Scientist: The target is an LpdD-like chaperone-like domain-containing protein from Eubacteriales: MKFHRVLLFTTIQMDITPVGDDIHILLTGGDNHRIGCTAFSVPRTADPSEALADSLDEELDQAAVDADSIQCDTTVIKSDDNADASFCAYVAENIARQTGQRTLCTGGVYVDDPDEHQLDKLYENIDEMIQDWANFLTD

The starting minibinder is: SNYTEEEALALLKDAAELYAIEKEKHGGKPKKAVEKVVEKYGDKLKEAREIMKDEYGKYTDEELFELLLQQ

A model of the two together, with the target as the first chain:
Amino acid sequence: MKFHRVLLFTTIQMDITPVGDDIHILLTGGDNHRIGCTAFSVPRTADPSEALADSLDEELDQAAVDADSIQCDTTVIKSDDNADASFCAYVAENIARQTGQRTLCTGGVYVDDPDEHQLDKLYENIDEMIQDWANFLTD
Amino acid sequence: SNYTEEEALALLKDAAELYAIEKEKHGGKPKKAVEKVVEKYGDKLKEAREIMKDEYGKYTDEELFELLLQQ
Repeated sequence: MKFHRVLLFTTIQMDITPVGDDIHILLTGGDNHRIGCTAFSVPRTADPSEALADSLDEELDQAAVDADSIQCDTTVIKSDDNADASFCAYVAENIARQTGQRTLCTGGVYVDDPDEHQLDKLYENIDEMIQDWANFLTD
Repeated sequence: SNYTEEEALALLKDAAELYAIEKEKHGGKPKKAVEKVVEKYGDKLKEAREIMKDEYGKYTDEELFELLLQQ
């Protein structure tokens, strides 16, 4: 399932493919589409006995468990010295948290020296593509 | 064309946002702000404007950016 967004300074795409119970995402953007980074996010349910061992107060621990009810262990591999792994990690972790499924995001978004506004627009448009995908799943 | 109408409109709104940022940098001067947007993104702006010409073709770049910022 493919999504894209057109911005002034680039175009970004997400290609989302189920792999059994897992999810693969190819995230690309800019002029040089390549796999510069890989992020694998594995969701886990907080272990109630482990959480209790870390807490002196069960009420505080319950509040922390509610805030962290879906935690992910994310591994990042950069295969390109200039690759920004933040986008792949962001996508993998957000989809893993939303679905409870192991999520692999590969690729990269290549924007030359992006300013704060450009970064905000990139994350905003990534969030919109994730939402478009979520909407298709509940259709 | 390379863009749908929805994409062209999104590009024009993005250009209007950049125009507002550039205008703030240049003492609120609209013509200088338009100049900065066109200098960097003029080709995309021209293409988006062609796609949307039935809706917005009567406006200058400055007028269009001010209109879109009011939304």

All structures and binding effects here are computed predictions, not laboratory measurements.

The first candidate is p.Asp14Tyr. In binder helix 1, Asp14 rests against target Leu8 and forms a salt bridge with target Lys121. Where does this variant land relative to the starting design, our template?

Colleague: Far below it in predicted binding, with no reliable placement on the target. Tyrosine removes the charge that pairs with Lys121 and adds a bulky ring, and either could be responsible.

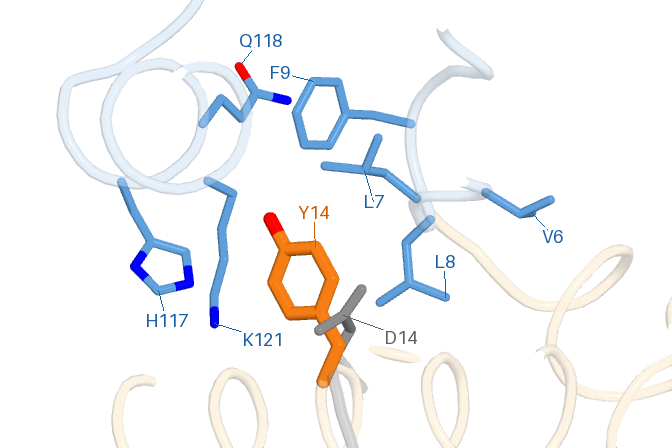
The p.Asp14Tyr site, with the old side chain gray, the new one orange and target residues, including Leu8 and Lys121, blue. The close-ups each come from a single predicted structure, whose polar contacts are dashed; the text follows the consensus of the predictions, so the two can differ.

Scientist: Binder Glu7, also in helix 1, hydrogen-bonds to target His4 and touches target Val6. Would p.Glu7Asp be worth keeping?

Colleague: No, predicted binding declines, and the binding geometry becomes uncertain. Aspartate keeps the charge but is one carbon shorter, so reaching His4 and Val6 probably matters.

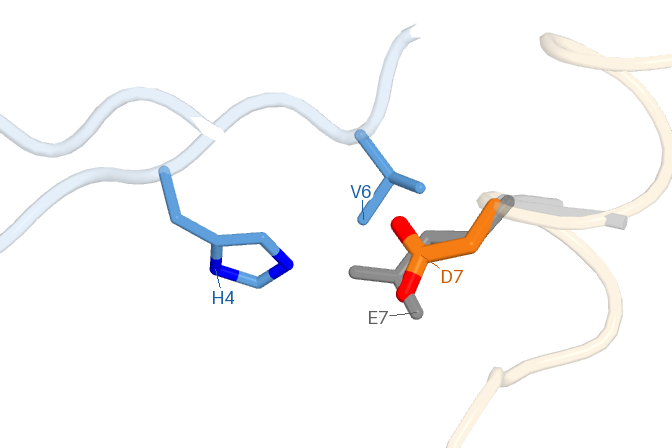
The p.Glu7Asp site with target His4 and Val6.

Scientist: Binder Leu11, on the same helix, lies against target Val6, Leu7 and Leu8. Does the design bind better with p.Leu11Tyr?

Colleague: No, it is predicted to bind far worse, and no dependable complex emerges. That nonpolar stretch seems to suit leucine better than a large ring with a polar tip.

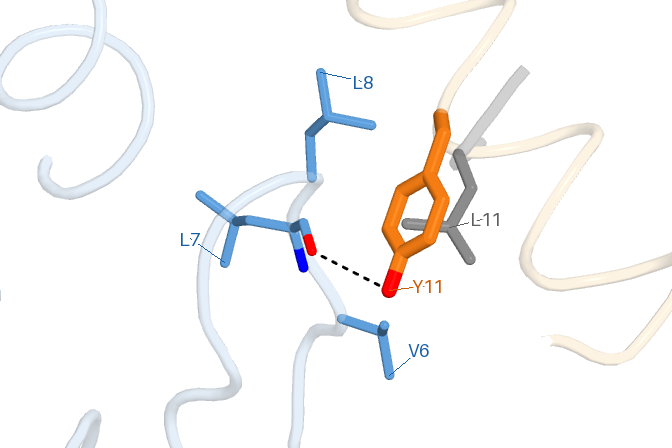
The p.Leu11Tyr site with target Val6, Leu7 and Leu8.

Scientist: Is p.Leu11Lys, replacing that same leucine, harmful or helpful to the complex?

Colleague: Very harmful in the prediction, which leaves the binder's position unresolved. Lysine probably brings a charge among nonpolar side chains, where shedding its water is costly.

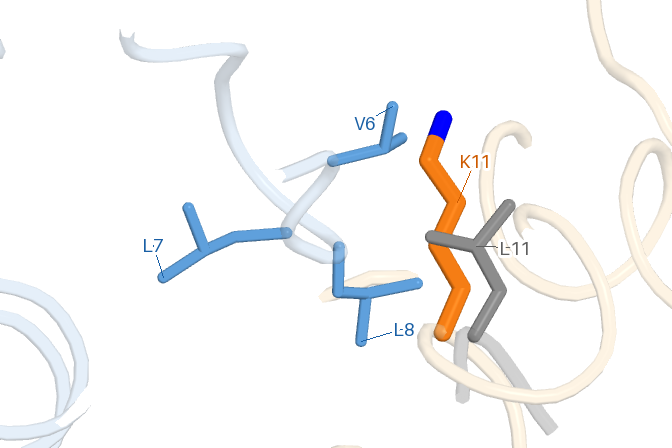
The p.Leu11Lys mutation beside target Val6, Leu7 and Leu8.

Scientist: Where does p.Leu11Ser, with a small side chain facing those three target residues, land relative to the template?

Colleague: Far below it, as modelled, and without a trustworthy arrangement of the chains. Serine is unlikely to crowd anything, so the loss of leucine's nonpolar surface may be enough to explain this.

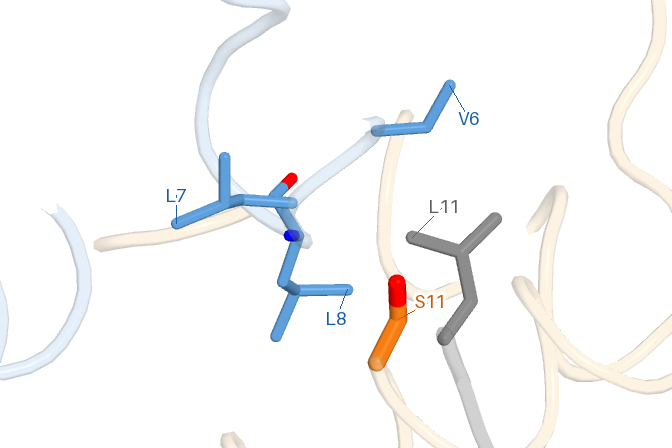
The p.Leu11Ser site with target Val6, Leu7 and Leu8.

Scientist: In binder helix 3, Lys44 hydrogen-bonds to the backbone of target Leu7 and Leu8 and leans on Leu8. Would p.Lys44Trp be worth adopting?

Colleague: No, expected binding falls steeply, and the new contacts cannot be read with confidence. Lysine's flexible chain can deliver an amino group to backbone carbonyls, which a rigid indole probably cannot mimic.

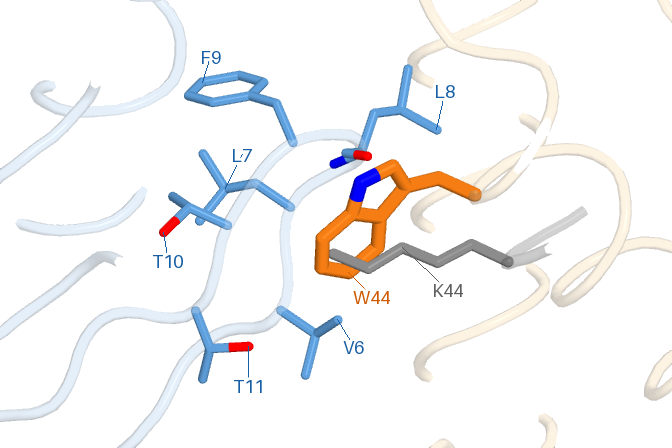
The p.Lys44Trp site with target residues Val6 through Thr11.

Scientist: Back at binder Leu11 and its contacts with target Val6 through Leu8, does p.Leu11Phe give better binding?

Colleague: No, far worse by prediction, again with no settled placement. Phenylalanine lacks tyrosine's hydroxyl and still fares badly, suggesting that this site needs a particular shape as well as hydrophobicity.

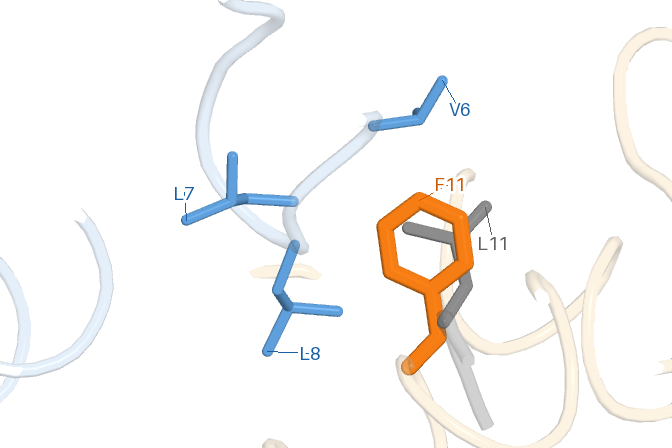
The p.Leu11Phe mutation beside target Val6, Leu7 and Leu8.

Scientist: Farther along binder helix 1, Ile21 touches His117 on a target helix. Is p.Ile21Trp harmful or helpful?

Colleague: Helpful to predicted binding, so this candidate becomes the template. Trp21 still meets His117, perhaps offering its ring a broader surface. Elsewhere, binder Leu18 now touches His117, and binder Lys40 forms a salt bridge with target Asp115. These additions may outweigh a new close approach of like charges, binder Glu17 and target Glu124.

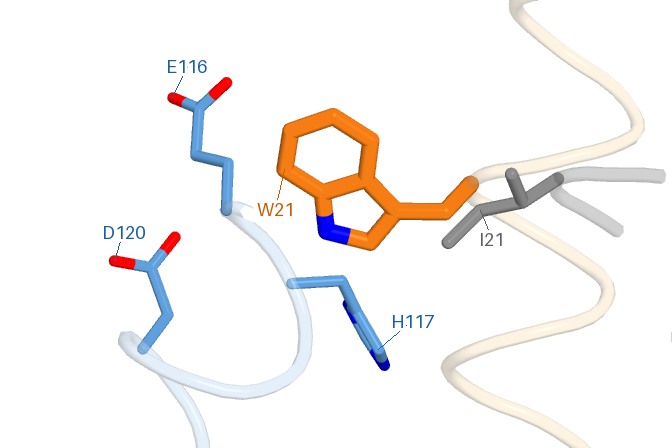
The p.Ile21Trp site with target Glu116, His117 and Asp120.

Scientist: Arg49, in binder helix 3, has no consistent contact with the target. Where does p.Arg49Lys land relative to the new template?

Colleague: On par in the prediction, so it is not carried forward. Lysine makes no lasting contact either, and swapping positive residues away from the interface would be expected to change little.

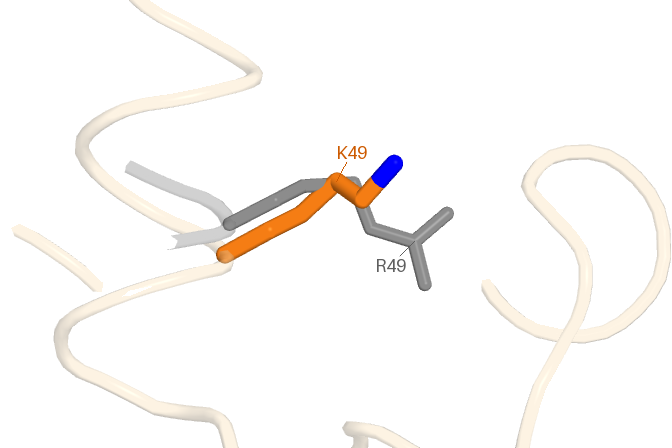
The p.Arg49Lys site, with no target residue near enough to draw.

Scientist: Would p.Leu11Met be worth keeping, in place of the leucine that covers target Val6, Leu7 and Leu8?

Colleague: No, modelled binding declines. Met11 retains only the Val6 contact, and binder Lys44 loses its hydrogen bonds to the Leu7 and Leu8 backbone. Binder Asp14 trades its packing against Leu8 for a hydrogen bond to that residue's backbone. Leucine's branched shape seems to seat this target segment in a way that also serves neighbouring contacts.

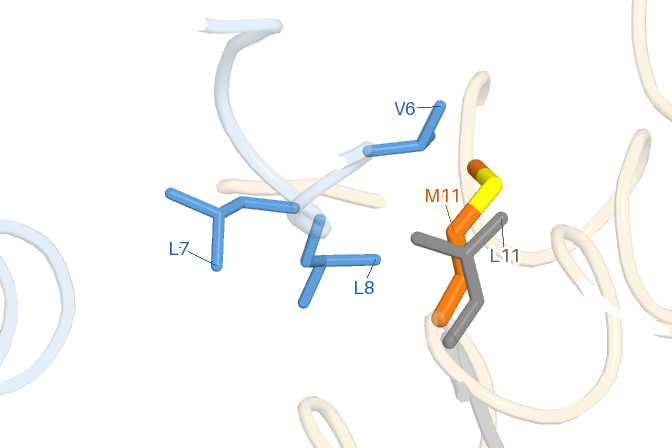
The p.Leu11Met site with target Val6, Leu7 and Leu8.

Scientist: The mutation p.Glu7Val replaces the glutamate that reaches target His4 and Val6. Does the design bind better with it?

Colleague: No, it is predicted to bind far worse, with no convincing placement. Valine's side chain is short and cannot hydrogen-bond to His4. Together with the aspartate result, this suggests a need for both length and a polar end.

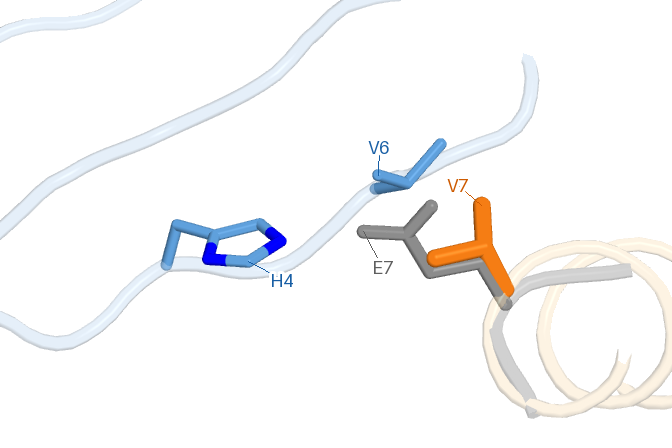
The p.Glu7Val variant laid onto the earlier design's pose, with target His4 and Val6.

Scientist: Ala15, in binder helix 1, sits against target Leu8. Is p.Ala15Ser harmful or helpful?

Colleague: Very helpful, as computed, and it joins p.Ile21Trp in the template. Ser15 only grazes Leu8, so the contacts do not explain this large gain.

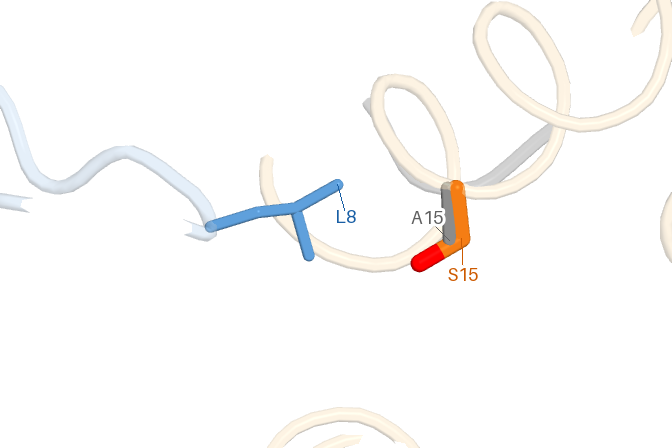
The p.Ala15Ser site with target Leu8.

Scientist: Binder Lys13 is on helix 1 too, but makes no regular target contact. Where does p.Lys13Arg land against this template?

Colleague: About level in predicted binding, so Lys13 stays. Arginine likewise finds no steady partner on the target and preserves the charge, which probably accounts for the similar result.

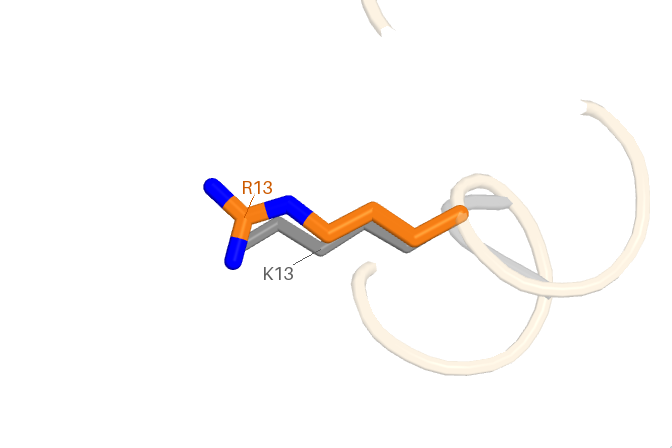
The p.Lys13Arg site, with no target residue close enough to show.

Scientist: Lys40, in a binder loop, only brushes target Asp115 in the current template. Would p.Lys40Pro be worth keeping?

Colleague: Yes, predicted binding improves, and the template takes it on. Pro40 has no persistent target contact, but binder Trp21 now rests against Asp115. The benefit may be indirect, with proline restricting the loop next to binder Tyr41, an interface residue.

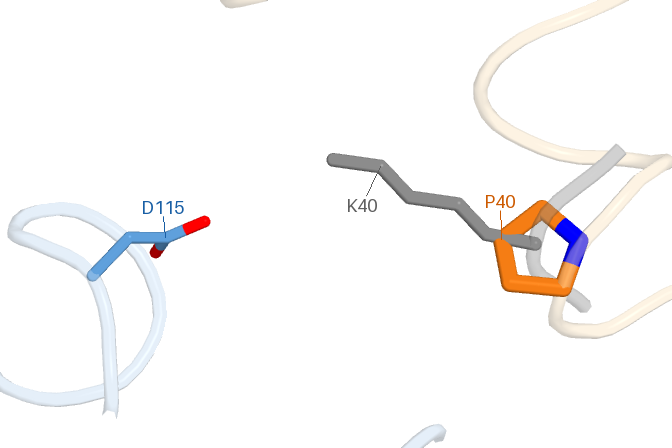
The p.Lys40Pro site with target Asp115.

Scientist: Binder Ser15 makes just that glancing contact with target Leu8. Does the design bind better with p.Ser15Asp?

Colleague: No, far worse according to the prediction, and the bound arrangement is uncertain. Aspartate is larger than alanine or serine and is charged, which may be hard to accommodate beside Leu8.

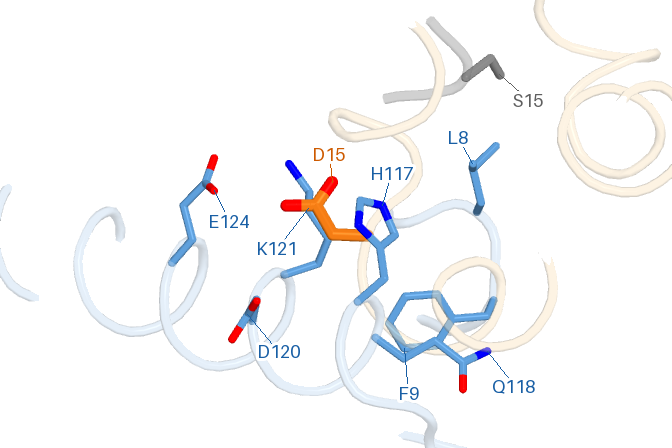
The p.Ser15Asp variant laid onto the earlier design's pose, with target residues including Leu8, Phe9 and Lys121.

Scientist: Leu18, in binder helix 1, now touches both target Leu8 and His117. Is p.Leu18Arg harmful or helpful?

Colleague: Strongly harmful to modelled binding, with no reliable complex to inspect. Leucine spans two parts of the target surface, and a long, charged arginine probably disrupts that fit.

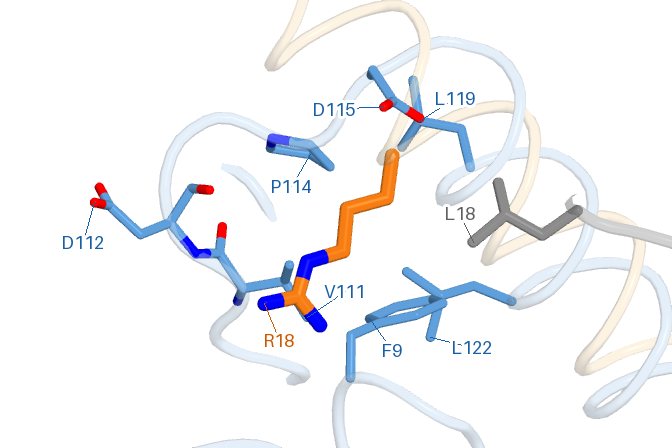
The p.Leu18Arg variant laid onto the earlier design's pose, with target residues including Phe9, Asp115 and Leu119.

Scientist: Which design comes out best overall?

Colleague: The one carrying p.Ala15Ser + p.Ile21Trp + p.Lys40Pro. It is predicted to bind far better than the start, and its interface is modelled with confidence.

Its sequence is: SNYTEEEALALLKDSAELYAWEKEKHGGKPKKAVEKVVEPYGDKLKEAREIMKDEYGKYTDEELFELLLQQ

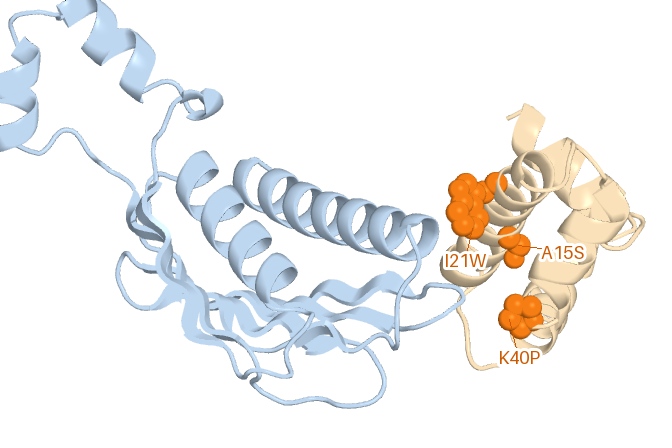
The whole final complex, with the target pale blue, the binder pale orange and side chains that differ from the start as orange spheres.

Scientist: What does this target want from a binder?

Colleague: The predictions favor a close fit to the target's strand and loop from His4 to Phe9. On the binder, that means branched, nonpolar Leu11 against Val6 through Leu8, a long, polar Glu7 reaching His4, and Lys44 donating hydrogen bonds to the loop backbone. Binder Tyr3 touches target Val6, while binder Tyr41 meets target Leu8 and Phe9 and hydrogen-bonds to Gln118, though no candidate tests either tyrosine.

Along the target helix, they favor the binder's acidic Asp14 pairing with Lys121, as the untested Glu17 also does, and its nonpolar Leu18 and aromatic Trp21 against His117. They also prefer serine at binder position 15 and proline at 40, for less certain reasons.

Conservative swaps away from the interface offer little. The predictions argue against shortening binder Glu7, placing large rings at 14 or 44, introducing aspartate at 15 or arginine at 18, and exchanging Leu11 for an aromatic, charged, small polar or unbranched side chain.